# Fitting a helical minibinder to the antitoxin PezA

The site on the antitoxin PezA from Coriobacteriia poses a problem of mixed chemistry. Built mostly from loops and strands, it places leucines, prolines and tyrosines among charged side chains and backbone groups. A binder must cover the oily parts without leaving the polar ones stripped of both water and partners.

Target sequence, possibly a single domain: MSTGANIKRLREQHGLTQEQLGKMVDVSRSTITQWERGWTTPRMGNVQLLAGALGVSTADIIADELPPSNAIKPTTAKPAYAPLLGRVHAGKAQEPDVLQSAVPVPYEIIKRHPQGYFLQVEGDCMDNVYPEGCYILIDPEQRPSNGSIAVVSIDGADYVMRRLYRGANTLILSPDSHNTEHVDMVFAATTEHTVEFHGTVVWFQASKEME

Starting binder, 94 residues with three helices: SEEKILAHIAFLRKMAKEYKEMAKEGDVDEDDRHMARERAAFHEQLADAIEDQFKKNNGKVLLRILQKGMKDILEAVRAKEEEYEEEDDDDDDQ

Structure prediction before any mutation:
């Protein structure tokens, strides 16, 4: 927003220290610090040198504006949330505490999946794709294609997540995990088993900030 | 706990109301308006389904029952979304 804030932002984008930038524009490190903190204001000659050193226009240095005018105006945030409906384990839903608060999600994701809902992952059957403990977004209307991660139930059992591969006479439900004890489930077209599909996993995100 | 389930139902209904009002704002483009209507309907129908389980199942709500009923929920969402569109079109007809 201020000239000093612009200098700091642009310097950091270029990976420069204050000392390095000072050398580029022939001023002391202390002078750069004073400009960035707003304690002094660079004269136009120094603004021209800064613009040259940072590969921008003088307007970018002195303007009170955000990045270029084609940027999105964030004066009204577009909050996007999807409900967290519970947890899924490597074959079993957890019973009594299914409902949680809403989970924030990027707006464009929920726009493409407006009936999406979150589950929290327990177990490691898909840990090559997403870690245990993350939130997965399920689109209940999206039919899984080959290679998609489907939410399925088998013979009325608890729900599982597996990669789906469908051939002419065979359905394969595969884990995608470092744990080699997880194995494929293979169903022939003549199978007596009932396989029900309950949506496709279309997004995942962390459930907590990394330390 | 039963308190958390009731609070979540209330939250879903609040979100449904907020999306419904967003769909009526003049500055919202048509794609965002359509999405807002669909999300309003989804939150409201989901709240209805959870509340129904809560009342019929001694205060318990089970994920597998919600997922088993999701097809019916989504059909109700489509019908409710059309209702919201008709309300807005009546205002624009003149």
């Amino acid at each position: 927003m201020s000239t000093g804030a612009n200098i700091k932002r642009l310097r950091e984008q270029h990976g420069l220290t204050q000392e390095q930038l000072g050398k580029m524009v022939d001023v002391s490190r202390s002078t750069i610090t004073q400009w960035e903190r707003g304690w002094t204001t660079p004269r136009m000659g120094n603004v021209q040198l800064l613009a040259g050193a940072l590969g921008v226009s003088t307007a970018d240095i002195i303007a009170d504006e955000l990045p270029p005018s084609n940027a999105i105006k964030p004066t009204t945030a577009k909050p996007a949330y999807a409900p967290l409906l519970g947890r899924v384990h490597a074959g079993k839903a957890q019973e009594p505490d299914v409902l949680q608060s809403a989970v924030p999600v990027p707006y464009e994701i929920i726009k493409r999946h407006p009936q999406g809902y979150f589950l929290q992952v327990e177990g490691d059957c898909m840990d090559n794709v997403y870690p245990e403990g993350c939130y997965i977004l399920i689109d209940p209307e999206q039919r899984p294609s080959n290679g998609s991660i489907a939410v399925v139930s088998i013979d009325g059992a608890d729900y599982v997540m597996r990669r789906l591969y469908r051939g002419a006479n065979t359905l394969i439900l595969s884990p995608d995990s470092h744990n080699t004890e997880h194995v494929d489930m293979v169903f022939a077209a003549t199978t007596e088993h009932t396989v029900e599909f309950h949506g496709t996993v279309v997004w995942f995100q962390a459930s907590k900030e990394m330390e | 706990s039963e308190e958390k389930i009731l609070a979540h139902i209330a939250f879903l209904r609040k979100m449904a109301k907020e999306y419904k009002e967003m769909a009526k704002e003049g500055d919202v483009d048509e794609d965002d308006r359509h999405m807002a209507r669909e999300r309003a309907a989804f939150h409201e129908q989901l709240a209805d389904a959870i509340e129904d389980q809560f009342k019929k199942n001694n205060g318990k709500v089970l994920l597998r029952i919600l997922q088993k009923g999701m097809k019916d929920i989504l059909e109700a969402v489509r019908a409710k979304e059309e209702e919201y569109e008709e309300e807005d079109d009546d205002d624009d007809d003149q």

All structures and effects here are computed, and none is measured by experiment. Each design adds mutations to the best binder so far, the incumbent, and is compared with it.

## Design 1

What does H8K+E38Q+D52E do to helices 1 and 2?

Result: The design is expected to be a stronger binder and becomes the incumbent. Binder H8 lay against target Q100 and S101, hydrogen-bonding to the Q100 backbone; K8 bonds to the backbone of target L84 instead. Q38 keeps its packing on target P114 and loses a hydrogen bond to Q115, but removes a negative charge near target E141, plausibly easing repulsion. Position 52 makes no lasting contact either way. Individual contributions cannot be separated.

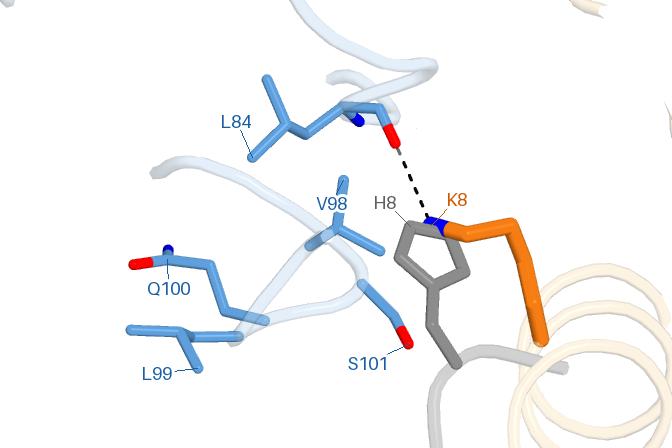
H8K (old side chain gray, new orange) beside target L84, Q100 and S101 (blue). Each close-up shows one of several predicted models, with close polar atoms joined by dashes; the text follows the consensus of the predictions, so the two can differ.

## Design 2

How does M22F+R39V+Q67L, one mutation per helix, fare?

Result: The combination is predicted to be beneficial and is carried forward. Binder F22 rests on target K78, which methionine only grazed. V39 keeps target P114 but gives up arginine's contact with I110 and its backbone hydrogen bonds. L67 trades a hydrogen bond to target Y117 for packing on it, stays against Y159, and bonds to that residue through its own backbone. Together, these changes suggest that nonpolar packing can repay lost polar bonds here.

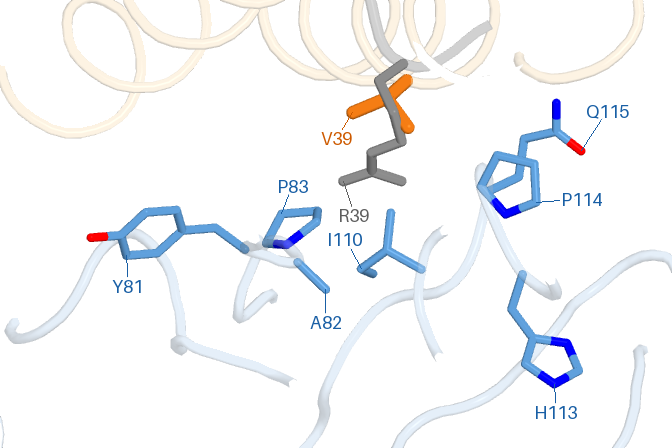
R39V near target Y81, I110 and P114.

## Design 3

What follows from F42Y+L63K+L67I in helices 2 and 3?

Result: A much weaker binder is expected, with no reliable pose. In the incumbent, F42 lies on target Q115 and Y117, L67 on Y117 and Y159, and L63 in a patch including L85, P96 and L119. Burying a charge at position 63 could be costly, though the added hydroxyl or altered branching may also matter.

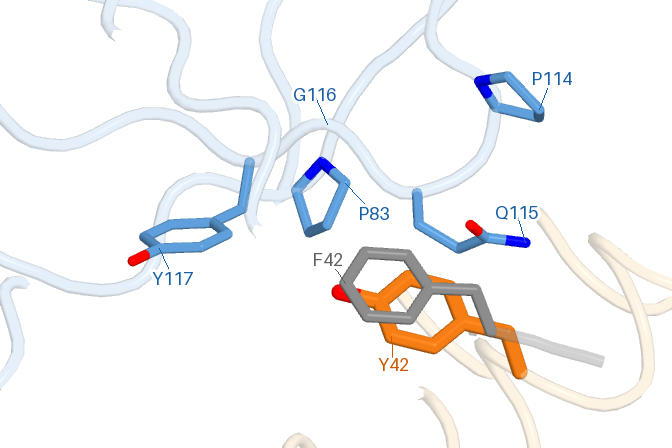
F42Y laid onto the earlier pose, near target P83, Q115 and Y117.

## Design 4

Where does A7Y+V39W+L63Y, with a new aromatic in each helix, lead?

Result: The set is predicted to be strongly deleterious. Binder W39 adds contacts with target A80 and I110, while Y7 finds no steady partner. Y63 hydrogen-bonds to the backbone of target R87 but loses Q94, P96 and L119. The new contacts may not compensate for a poorer fit in that patch.

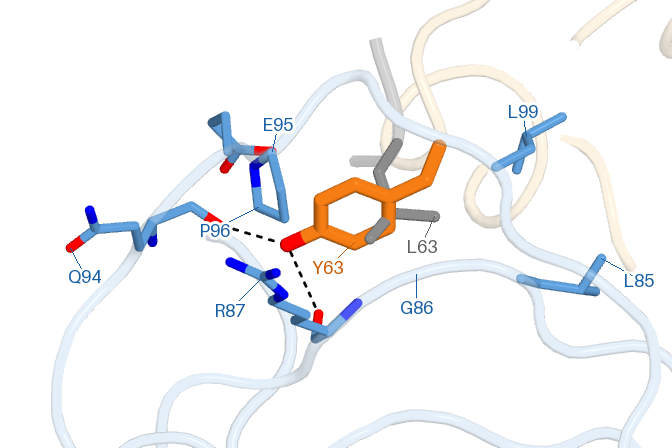
L63Y among target L85, G86, R87 and E95.

## Design 5

What is the effect of D31N+L46A+L63A in helices 2 and 3?

Result: This design is expected to be a far weaker binder, and its placement is uncertain. Binder L46 covered target P83 and L85, and L63 also met L85, so the alanines probably leave that surface underfilled. D31 only brushed target K111.

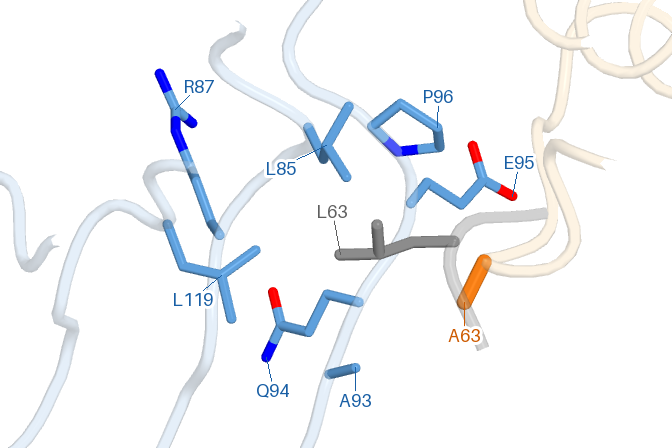
L63A laid onto the earlier pose, near target L85, P96 and L119.

## Design 6

How does K4L+V39W+L63E, spread over all three helices, compare?

Result: The mutations are predicted to be highly deleterious, and no dependable complex emerges. Binder K4 lay along target V98 and L99, and V39 on P114. E63 would bring a carboxylate to a largely nonpolar patch near target E95. That is a plausible cause, but W39 also appeared in design 4 and remains suspect.

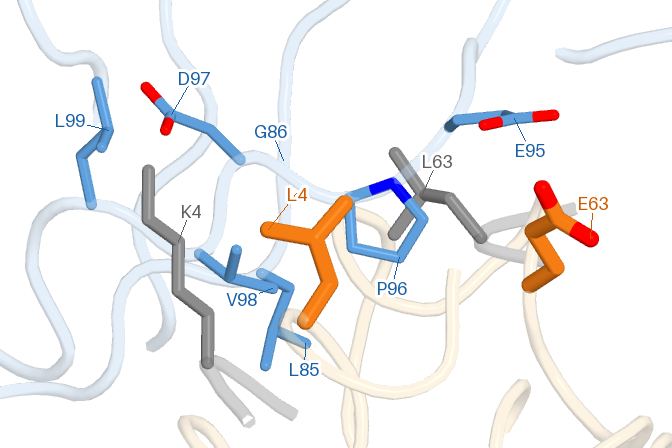
L63E and K4L laid onto the earlier pose, near target L85, E95, V98 and L99.

## Design 7

What happens with K8Y+L63M+L74I in helices 1 and 3?

Result: Here the binder is expected to be much weaker, with no trustworthy pose. Tyrosine replaces the lysine that bonded to the backbone of target L84. The other mutations keep nonpolar character but reshape binder L63 and L74, the latter packed against target Q115, P140 and E141. Any of them could be responsible.

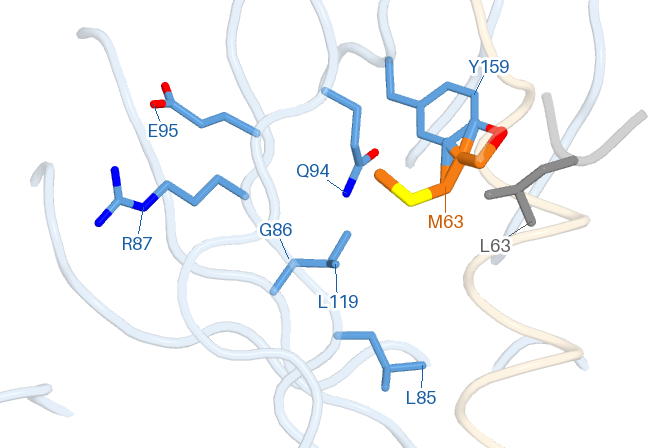
L63M near target L85, Q94 and L119.

## Design 8

What does H43Q alone do in helix 2?

Result: The mutation is predicted to be strongly deleterious, leaving the pose unresolved. Binder H43 only skims target Y81 and P83, so its contacts do not explain so large an effect.

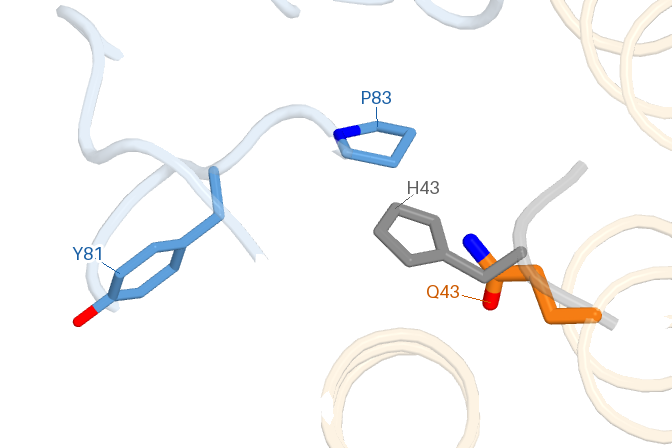
H43Q laid onto the earlier pose, beside target Y81 and P83.

## Design 9

How does the binder respond to I5Y+M35Q+L46I in helices 1 and 2?

Result: It is expected to be a weaker binder. Binder M35 spanned target Y107, I110 and K111, whereas polar Q35 keeps only K111, which may account for the decline. I46 still covers target P83 and L85, and Y5 stays peripheral. Helix 1 gains packing on target P79 and P83, apparently too little to compensate.

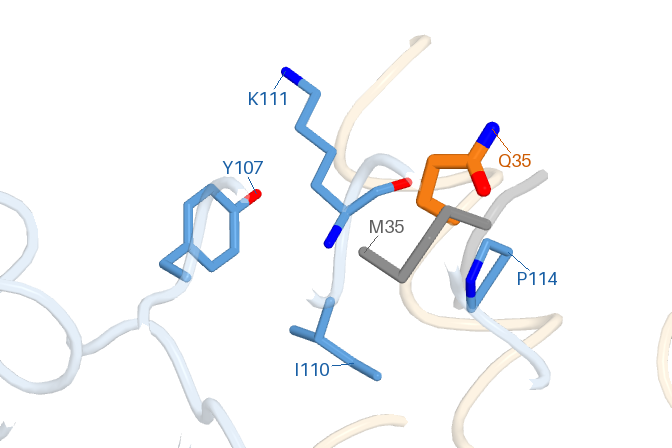
M35Q near target Y107, I110 and K111.

## Design 10

What comes of I5V+L63F+R78Q in helices 1 and 3?

Result: The combination is predicted to be neutral, so the incumbent stays. The pose shifts, and binder F63 packs on target L85, A93 and L119, suggesting that a nonpolar ring can fit there. Q78 loses the salt bridge to target E141, and V5 makes no steady contact. New packing of binder Y19 and F22 on target P79, and H43 on P83, may offset the losses.

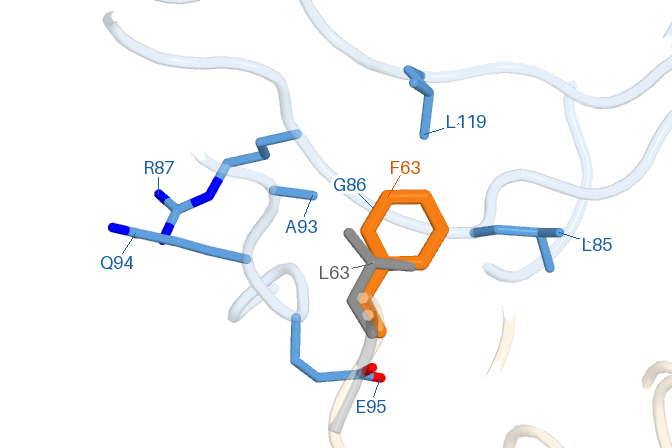
L63F near target L85, A93 and L119, with the old binder laid onto the new pose.

## Design 11

What does the single mutation M15E do in helix 1?

Result: A far weaker binder is expected, and it cannot be placed reliably. Binder M15 has only marginal contact with target Y81. Glutamate might be hard to bury there or might disturb the binder's fold; the contacts do not settle this.

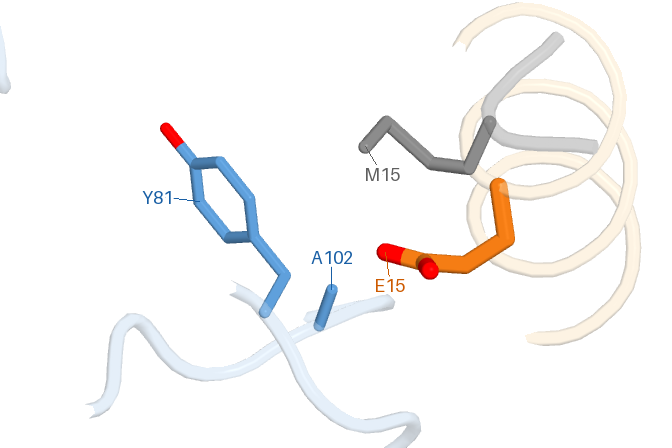
M15E laid onto the earlier pose, near target Y81 and A102.

## Design 12

How does G69S, in helix 3, affect the design?

Result: It is predicted to be beneficial, making this the new incumbent. Neither residue contacts the target steadily, yet binder Y19 and F22 gain packing on target P79, and H43 on P83. Replacing flexible glycine may steady the helix, an indirect explanation that remains an inference.

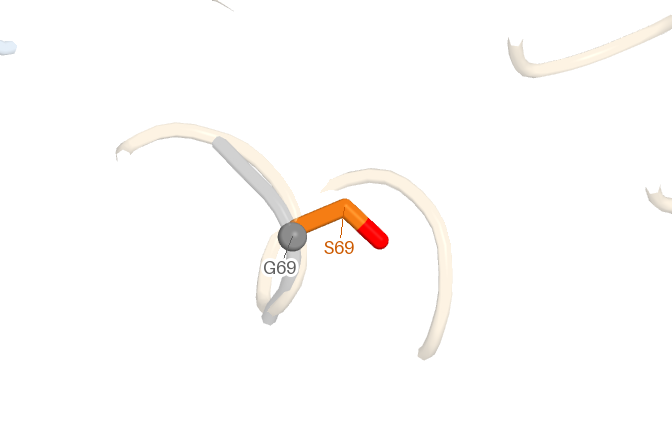
G69S with the old binder laid onto the new pose and no target residue close enough to draw.

## Design 13

What do the smaller side chains of K8T+F22V+L46A do in helices 1 and 2?

Result: The design is expected to be a much weaker binder and has no convincing pose. Threonine probably cannot match lysine's reach to the target L84 backbone. Valine offers less surface to target K78 and P79, as does alanine to P83 and L85.

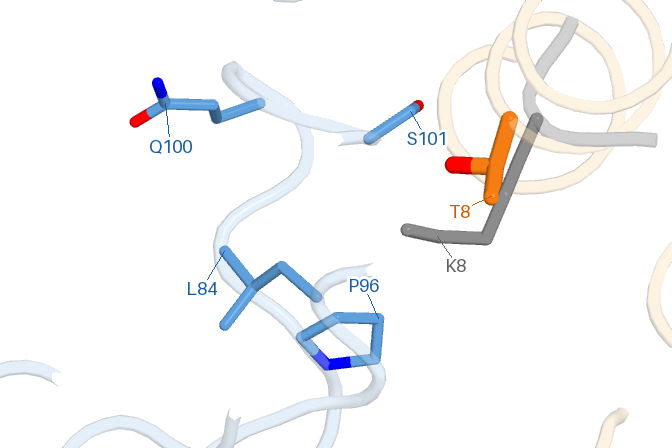
K8T laid onto the earlier pose, near target L84, Q100 and S101.

## Design 14

What about S1G+H43Q+E81Q, at the N-terminus and in helices 2 and 3?

Result: These mutations are predicted to be neutral and are not kept. Binder positions 1 and 81 have no lasting target contacts. Q43 only grazes target P83, where histidine packed, and binder F42 loses that proline too. The contrast with design 8 suggests that the effect of H43Q depends on the surrounding sequence, which now includes S69.

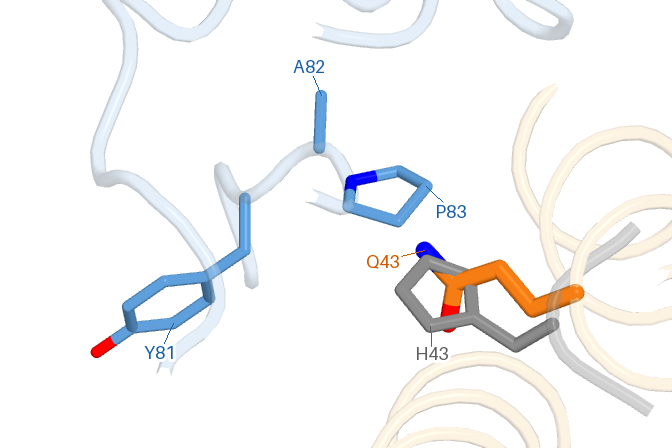
H43Q beside target Y81, A82 and P83.

## Design 15

How does E25D+L66R+K68R, in a loop and helix 3, turn out?

Result: The prediction is strongly deleterious, with no credible pose. Binder L66 packed on target L85, so arginine would put a charge against an oily side chain. This seems the likeliest cause, since binder E25 only skimmed target T76, and K68 only G156 and Y159.

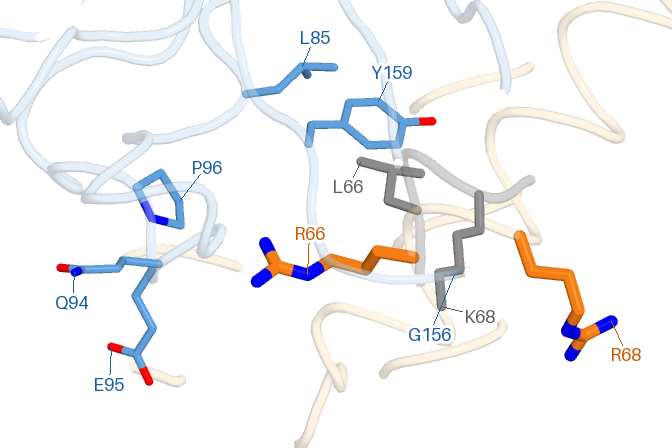
L66R and K68R laid onto the earlier pose, near target L85, G156 and Y159.

## What the target wants

The best binder overall is design 12, carrying H8K+M22F+E38Q+R39V+D52E+Q67L+G69S. It has a confidently modelled interface and is expected to be a much stronger binder than the starting design.

Final sequence: SEEKILAKIAFLRKMAKEYKEFAKEGDVDEDDRHMARQVAAFHEQLADAIEEQFKKNNGKVLLRILLKSMKDILEAVRAKEEEYEEEDDDDDDQ

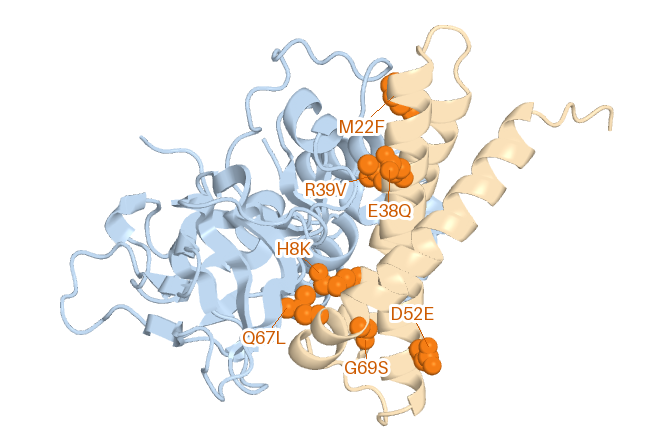
The final complex, with the target pale blue, the binder pale orange and side chains that differ from the start as orange spheres.

The predictions favor a nonpolar center: binder L46, L63 and L66 around target L85, F42 on target P83 and Y117, and L67 on target Y117 and Y159. Binder F22 covers target K78 and P79, M35 meets target Y107, and M70 and L74 cover target P140.

Around this center, they favor K8 reaching the target L84 backbone, uncharged Q38 and compact V39 by target P114, and serine over glycine at binder position 69. The final model also pairs binder D32 with target K111 and binder R78 with target E141.

They disfavor glutamate at binder position 15 and, less certainly because these mutations came in groups, charge at 63 or 66, alanine at 46 or 63, glutamine at 35 and tryptophan at 39. Leucine is the safest choice at 63, where only phenylalanine appears in a design that keeps pace with it.